# Reading an antibody interface with an anti-sigma factor antagonist

The starting design was an antibody Fv set against a mostly helical face of an anti-sigma factor antagonist from Flavobacteriia.

Target sequence: MSFKFEITNNASALIFSIGGKINSSEDTEGLLTQLERELKNQKKQFLFEVSNLEYITSTGLNFFIRSLTRIRNAGGELVVCNMHGTVEKLFKISKLNEIFIICPTVEEGLIKINAQQA

Starting design: VH: QVHLVQSGSELKKPGASVKVSCKASGYNFRRLAIKWVRQAPGQGLEWMGWIIVRIRYKAYAQGFTGRFVFSLDTSVDTAFLEISSLKTEDTGIYYCATPNDYAPTLGILGLIEFEVWGRGTLVTVSS VL: QSVLTQPPSASGTPGQSVNISCSGSSSNSDGSNVYWYQQLPGTAPKLLIYRNNKRPSGVPDRFSGSKSDTSASLAISGLRSEDEADYYCATVDSKLDEVLFGGGTKLTVL

A model of the two together, with the target as the first chain:
């Protein structure tokens, strides 16, 4: 399944639902462009919902690092939810689980991101 | 308090290579991100890029994607900048920097927070 | 290609106030934070102002920063001879994920 994403505006955060596979930097370029637009519109709170993300390469890890860096440097926060399978294992091997806020569910992620605002 | 000690001045000829070191102390090196900044003689500051020690993630500014390499030796808590095929326009002072008080997580991701600086390493390239 | 523009020089006499401007090729209204660095002759840069208007510990309150929709400014009140230095503004270029420095302002205290 090829890379795709959908955006849902929740009152607490902007949710990016990400699915498919990340094989190259071209796969994620559209999402990074949309993220830039949302940051320019003063959105600060983001959630990546990744239940349908089955596979990533090293380019996929760079996408996550670039997203977090961009959001944090704009004064925002990113939470990643529903991570599983080989993507979760790759995050742990690469130590990214020590840098990202990762929650098992969207509900817990929304609670966590609201706590960061307080 | 993190402290950064850089290697001494280098005099090189065009075509040679140089390796500048930046030794960290006073904090857990693996929790740092090391930023590199160049300053040509009489010129302003120029962002070169950074390296996140824990995950060995490197990013180079557009003008530094060729002859410039960041590396680490975690056994001696040292970051390195290597410049190959030196040109006379590479002459300048090379600084390493890292955030202070932003450990553990926020400081590692702050691109622009340069609270702790090395004293700089002058690299002179002349024939 | 984004550029941060600073006046190349500024001057003042002891006791006066001076302002150093910093403007980008894009609007500052996108929420980007501006940082200020002081570089005394022969030394490494030192952080003066972070996140637009905040001072690190040890920076006197006569240094202040501000940001508007179109520019940022560093103000130095009660000017002293030891303030003679180069001053750089900086921000993050969000399209490139790179730090962008202004060209620097050489402050002379007459």
């Amino acid at each position: 399944m090829s890379f795709k994403f959908e955006i849902t505006n929740n009152a607490s955060a902007l949710i990016f639902s990400i699915g498919g596979k990340i094989n190259s930097s071209e796969d994620t370029e559209g999402l990074l462009t949309q993220l830039e637009r949302e940051l320019k519109n003063q959105k600060k709170q983001f959630l990546f919902e990744v239940s349908n993300l089955e596979y990533i390469t090293s380019t996929g890890l760079n996408f996550f690092i670039r997203s977090l860096t961009r959001i944090r440097n704009a004064g925002g926060e990113l939470v990643v939810c529903n991570m599983h399978g080989t993507v979760e294992k790759l995050f742990k091997i690469s130590k990214l689980n020590e840098i990202f806020i990762i929650c098992p569910t969207v509900e817990e992620g929304l609670i966590k991101i609201n706590a960061q605002q307080a | 308090q993190v402290h950064l000690v850089q290697s001494g001045s280098e005099l090189k000829k065009p075509g040679a290579s140089v390796k500048v070191s930046c030794k960290a102390s006073g904090y857990n090196f693996r929790r740092l991100a090391i930023k590199w900044v160049r300053q040509a003689p009489g010129q302003g500051l120029e962002w070169m890029g950074w390296i996140i020690v824990r995950i060995r993630y490197k990013a180079y500014a557009q003008g530094f994607t060729g002859r410039f390499v960041f590396s680490l030796d975690t056994s001696v808590d040292t970051a390195f900048l290597e410049i190959s095929s030196l040109k006379t326009e590479d002459t300048g002072i090379y600084y390493c920097a890292t955030p202070n008080d932003y450990a553990p997580t926020l400081g590692i991701l702050g691109l622009i927070e340069f609270e702790v600086w090395g004293r700089g390493t002058l690299v002179t390239v002349s024939s | 290609q984004s550029v941060l523009t600073q006046p190349p020089s500024a001057s003042g006499t002891p006791g006066q106030s001076v302002n150093i401007s910093c403007s980008g090729s894009s609007s500052n209204s996108d929420g980007s934070n501006v940082y200020w660095y002081q570089q005394l002759p022969g030394t490494a840069p030192k952080l003066l102002i972070y996140r637009n208007n905040k001072r690190p510990s040890g920076v006197p309150d006569r240094f202040s920063g501000s940001k508007s929709d179109t520019s940022a400014s560093l103000a130095i009140s009660g000017l002293r001879s030891e303030d003679e230095a180069d001053y750089y503004c900086a921000t993050v270029d969000s399209k490139l994920d790179e730090v962008l420095f202004g060209g620097g302002t050489k402050l002379t205290v007459l």

Binder residues carry H: for the heavy chain or L: for the light, and target residues carry no prefix. Numbering is sequential along each chain, not by an antibody scheme. All structures and binding changes here were computed, and none was observed in an experiment.

In CDR-H2, H:W50 rested on T69, H:I55 on K95 and L96, and H:Y57 on I65, while H:R54 formed a salt bridge with E98 close to the like charge of K95. In CDR-H3, H:L109 met L68 and I99, H:L111 met T69, and both hydrogen-bonded to N73 through the backbone. CDR-L3 reached E36, R66, R70 and N73, and L:D30 of CDR-L1 lay against K40.

Each mutant was compared with the parent sequence, meaning the best design up to that point.

## L: S to K at position 94

L:S94 in CDR-L3 hydrogen-bonded to E36 and, through its backbone, to R70. With lysine there, the mutant came out far behind in the prediction and was dropped. It could not be placed reliably on the target. Although lysine could in principle pair with E36, its positive charge may have been unwelcome so near R70.

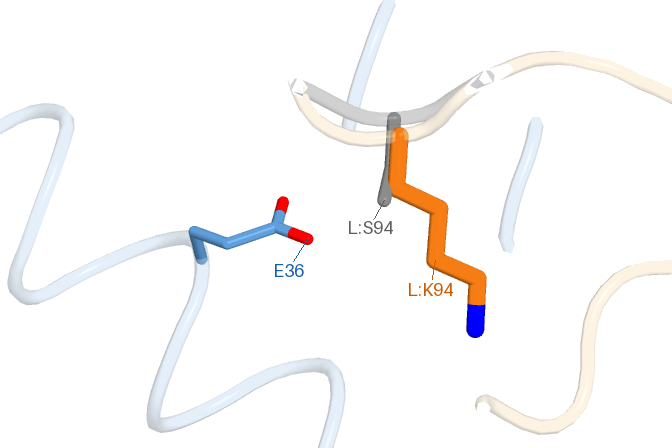
The swap of S to K at L:94 near E36, overlaid on the parent's pose, with the old side chain gray, the new one orange and target residues blue. These views use one predicted model apiece and draw its polar contacts as dashes; a bond that most other predictions lack is treated as absent in the text.

## L: V to P at position 92, S to T at 94 and D to G at 97

These swaps all fell in CDR-L3, where L:V92 touched N73, L:S94 bonded to E36 and R70, and L:D97 formed salt bridges with R66 and R70. Predicted affinity decreased sharply, and no dependable binding mode emerged. Losing the aspartate's charge was a plausible cause, but proline and glycine can also reshape a loop, so no single swap could be blamed.

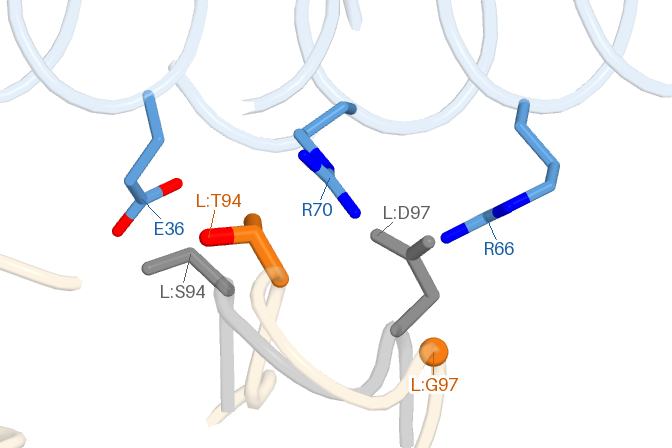
The swaps of S to T at L:94 and D to G at L:97, overlaid on the parent's pose beside E36, R66 and R70.

## H: Y to R at position 57

The ring of H:Y57 in CDR-H2 lay against I65. Arginine was computed to be highly unfavorable, and the mutant's position on the target became uncertain. The swap probably took an aromatic cover off a hydrophobic residue while bringing positive charge toward R66.

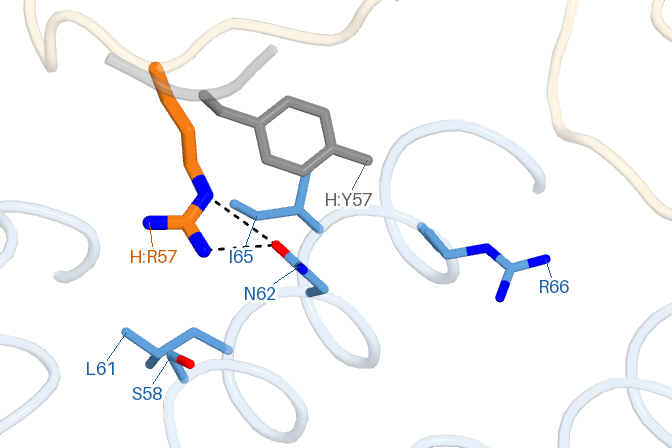
The swap of Y to R at H:57, with N62, I65 and R66 among the surrounding target residues.

## L: V to H at position 92

L:V92 made a compact contact with N73. Histidine was expected to hurt binding, so valine stayed. The modelled complex was too uncertain to show new contacts, but a larger, polar ring may have fitted poorly in the valine's space.

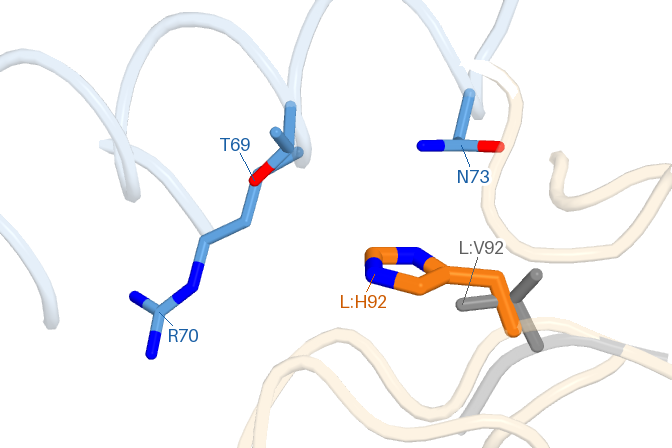
The swap of V to H at L:92 beside T69, R70 and N73.

## L: N to E at position 33

L:N33 in CDR-L1 only grazed N73. The modelled interaction got weaker with glutamate, which found no lasting partner on the target. A charge at the interface with nothing to pair with may have cost more in lost hydration than it returned. The starting design remained the parent sequence.

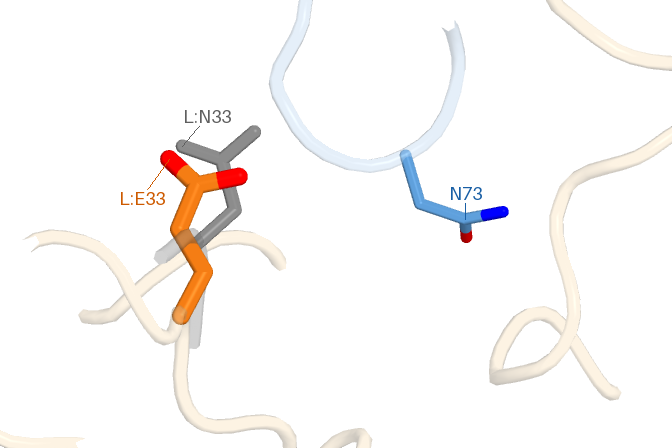
The swap of N to E at L:33 near N73.

## L: S to I at position 29, G to I at 31 and S to N at 32

This stretch of CDR-L1 was loosely engaged: L:S29 brushed Q42, L:G31 brushed Q42 and K44, and L:S32 had no regular contact. The mutant came out ahead in the prediction and became the parent sequence.

L:I31 now lay against L39 and K40, and L:N32 against N73, while L:I29 stayed clear of the target. The whole Fv also shifted. H:Y57 gained a hydrogen bond to N62, H:R54 leaned on K95, and L:N33 formed a backbone-to-backbone hydrogen bond with N73. In exchange, H:L109 lost its bond to N73 and H:L111 left T69. Isoleucine suits a leucine and the aliphatic stem of a lysine, which may explain part of the gain, but the swaps were not tested separately.

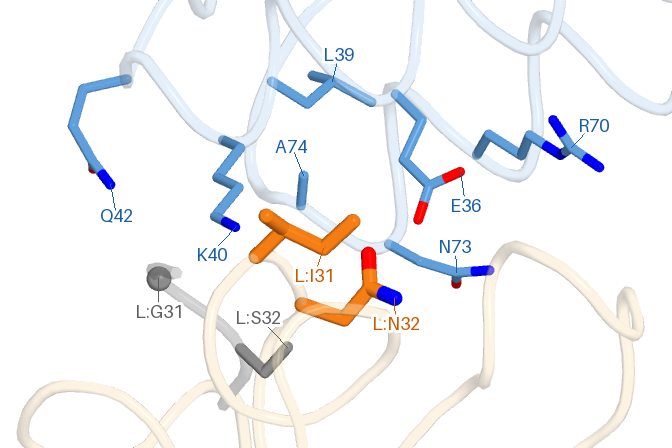
The swaps of G to I at L:31 and S to N at L:32, with target residues including L39, K40 and N73.

## H: Y to G at position 57 and D to T at 101; L: D to F at 97

H:Y57 contacted N62 and I65, H:D101 in CDR-H3 had no persistent partner, and L:D97 paired with R66 and R70. Together the swaps were expected to hurt badly, and the mutant, which had no trustworthy pose, was discarded. Removing both the tyrosine ring and the salt bridges probably mattered most, though their shares could not be separated.

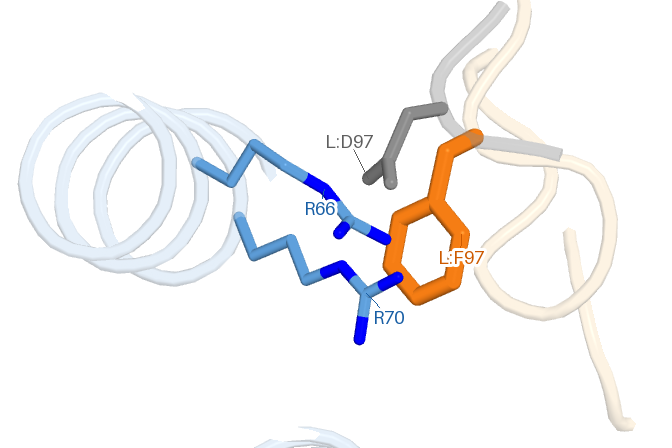
The swap of D to F at L:97, overlaid on the parent's pose beside R66 and R70.

## L: N to L at position 33

L:N33 now held N73 through a bond between the two backbones. Predicted affinity increased with leucine, and the swap was carried forward. The bond survived, as it needs no particular side chain, and leucine added contacts with N73, A74 and G75. These small residues at the end of a helix seemed to offer a surface better suited to a nonpolar side chain than to asparagine or the glutamate tried earlier.

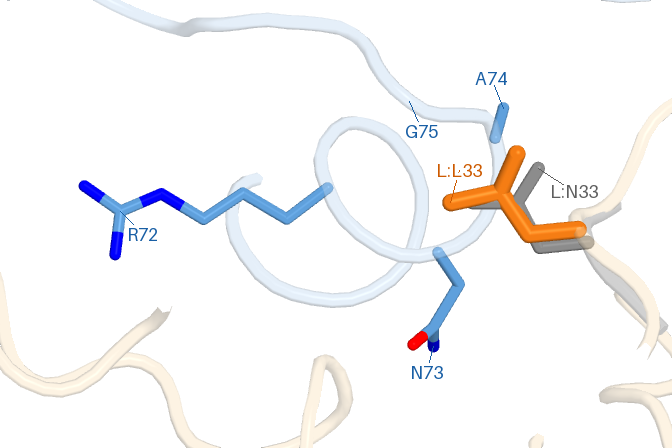
The swap of N to L at L:33 beside R72, N73, A74 and G75.

## H: I to R at position 55, D to K at 101 and Y to F at 102

H:I55 nestled among I65, K95, L96 and I99, whereas H:D101 and H:Y102 made no sustained contact. This combination was computed to be unfavorable and was set aside.

H:R55 gave up that cluster to touch the target's S94 and hydrogen-bond to its backbone. The other new residues stayed off the target. H:L111 gained contact with R72, but H:W50 lost T69 and H:Y57 lost its bond to N62. Vacating the hydrophobic patch was the likeliest cost, although the CDR-H3 swaps could have acted indirectly.

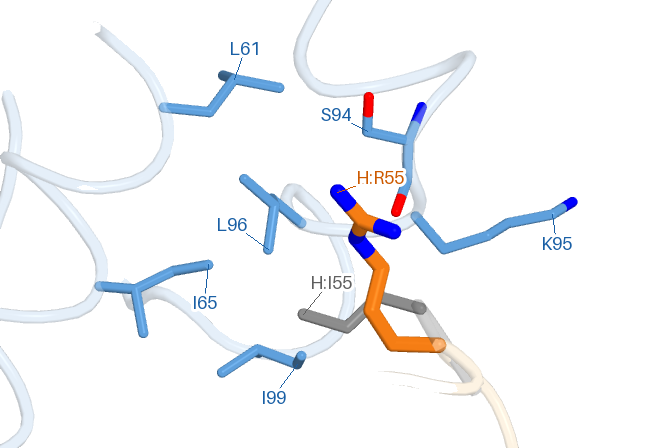
The swap of I to R at H:55 among I65, S94, K95, L96 and I99 of the target.

## H: L to A at position 106; L: D to G at 30 and S to F at 94

H:L106 skimmed R72, E98 and I99, L:D30 by now only brushed Q42, and L:S94 kept its backbone bond to R70. The modelled interaction got stronger, making this mutant the parent sequence.

L:F94 preserved the bond and spread its ring across E36, L39 and R70. Nearby, L:K95 gained a salt bridge with E36, and L:N32 a hydrogen bond to the backbone of A74. H:A106 and L:G30 touched the target only faintly. The site at L:94 evidently had room for a large neutral side chain, but the predicted gain belonged to the swaps as a set.

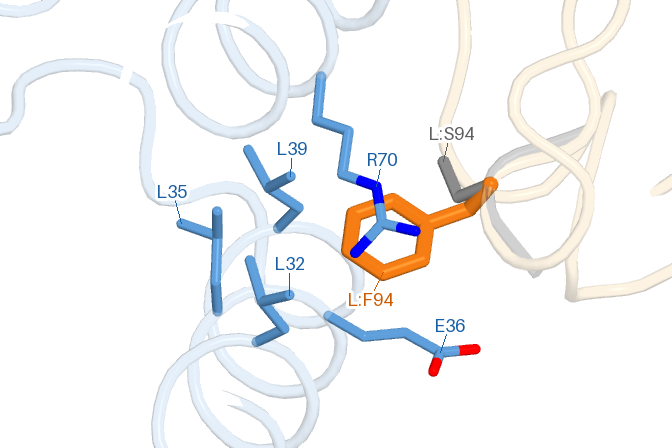
The swap of S to F at L:94 beside L32, L35, E36, L39 and R70.

## H: R to K at position 54; L: N to S at 32 and F to S at 94

H:R54 paired with E98 and leaned on K95, L:N32 engaged N73 and A74, and L:F94 covered E36, L39 and R70. Predicted affinity was essentially unchanged, so the parent sequence stood.

H:K54 kept the salt bridge, rested on E98 and no longer crowded K95. L:S32 made only faint contact, L:S94 retained just the backbone bond, and L:K95 settled against E36. Relief of charge repulsion may have offset the lost contacts, or those contacts may have been worth less than they looked.

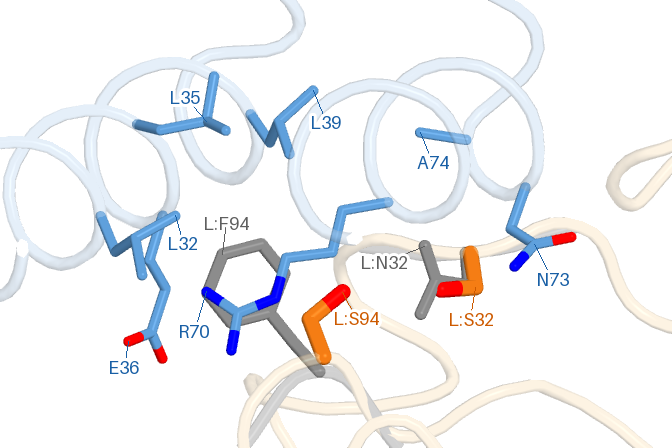
The swaps of F to S at L:94 and N to S at L:32, with target residues including E36, L39, R70, N73 and A74.

## H: A to T at position 106

H:A106 in CDR-H3 made glancing contact with R72. The threonine mutant came out level in the prediction and was not adopted. It grazed I101 as well as R72, probably too lightly to matter.

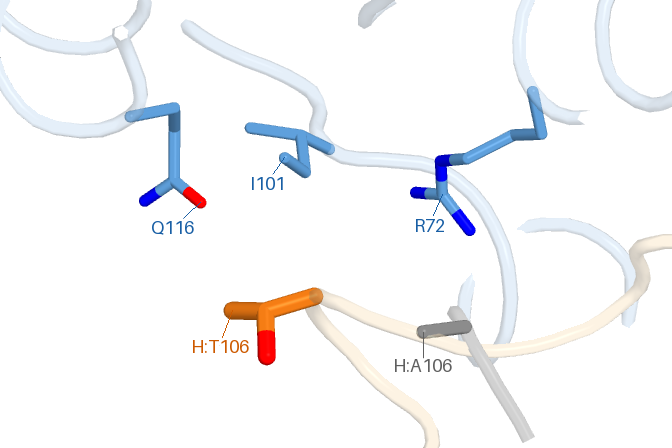
The swap of A to T at H:106 near R72, I101 and Q116, with the parent overlaid on the mutant's pose.

## H: T to R at position 105

H:T105 lay just within reach of I101. Arginine was computed to be about neutral, and threonine was kept. The longer side chain hydrogen-bonded to Q116 near the end of the target chain, where a bond presumably competed with water and added little.

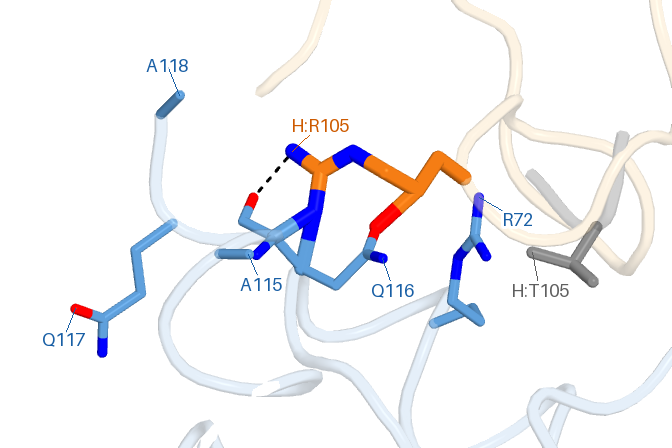
The swap of T to R at H:105 near R72 and Q116, with the parent overlaid on the mutant's pose.

## H: T to A at position 105; L: L to F at 33 and D to V at 97

H:T105 brushed I101, L:L33 bonded to N73 and covered A74 and G75, and L:D97 paired with R66 and R70. This mutant fell far behind in the prediction, had no reliable placement and was dropped. Once more a large predicted loss accompanied removal of L:D97, although phenylalanine may also have been too bulky at L:33.

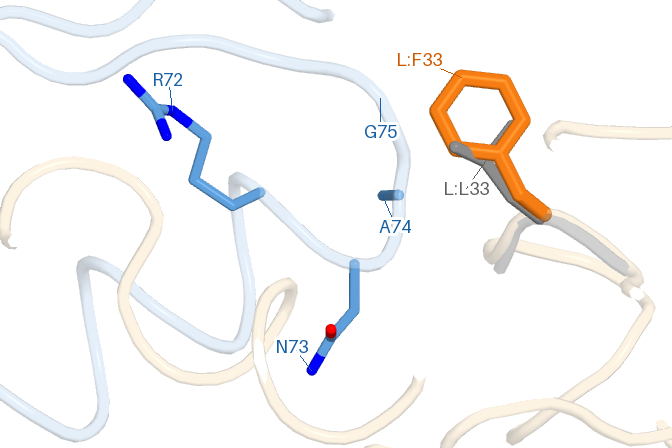
The swap of L to F at L:33, overlaid on the parent's pose beside R72, N73, A74 and G75.

## H: T to G at position 105

Here the slight contact between H:T105 and I101 was probed by removing the side chain. The modelled interaction was about as strong as before, and the parent sequence was retained. Glycine still grazed I101, suggesting, as arginine had, that this position contributed little.

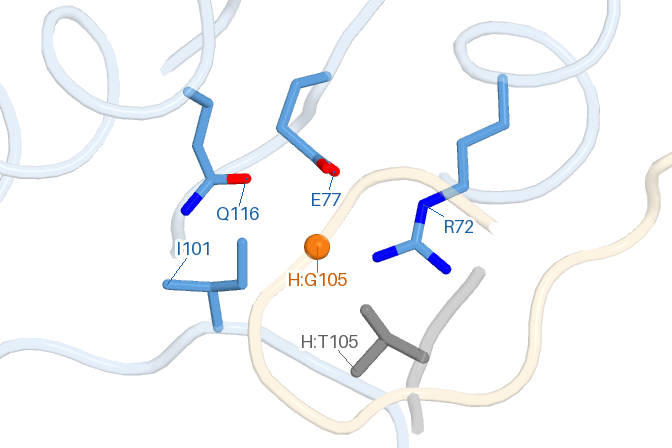
The swap of T to G at H:105 near R72, I101 and Q116, with the parent overlaid on the mutant's pose.

## The resulting design

The best design was the mutant that introduced H:A106, L:G30 and L:F94, having inherited L:I29, L:I31, L:N32 and L:L33. It came out far ahead of the start in the prediction, with a confidently modelled interface.

Final design: VH: QVHLVQSGSELKKPGASVKVSCKASGYNFRRLAIKWVRQAPGQGLEWMGWIIVRIRYKAYAQGFTGRFVFSLDTSVDTAFLEISSLKTEDTGIYYCATPNDYAPTAGILGLIEFEVWGRGTLVTVSS VL: QSVLTQPPSASGTPGQSVNISCSGSSSNIGINLVYWYQQLPGTAPKLLIYRNNKRPSGVPDRFSGSKSDTSASLAISGLRSEDEADYYCATVDFKLDEVLFGGGTKLTVL

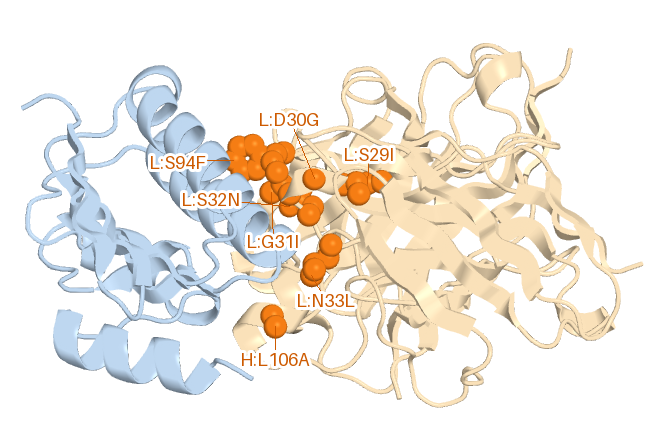
The whole final complex, with the target pale blue, the binder pale orange and side chains that differ from the start as orange spheres.

## What this target wants from a binder

On the heavy chain, the predictions favored nonpolar and aromatic cover: H:I55 on I65, L96 and I99, H:Y57 on I65 with a hydrogen bond to N62, and the unvaried H:W50 on T69 and H:I108 on I99. Either basic residue at H:54 could pair with E98, while H:105 and H:106 appeared tolerant.

On the light chain, they favored an acid at L:97 facing R66 and R70, though it was only ever removed alongside other swaps. They also favored a compact valine at L:92 and a closely fitted CDR-L1, with isoleucine at L:31 against L39 and K40, and leucine at L:33 over A74 and G75. Of the retained swaps, only that leucine was tested alone. L:94 accepted serine or phenylalanine, both keeping the backbone bond to R70, with L:K95 next door meeting E36.

The predictions argued against lysine at L:94, arginine at H:57 and probably H:55, histidine at L:92, glutamate at L:33, and any combination that left R66 and R70 without their acidic partner.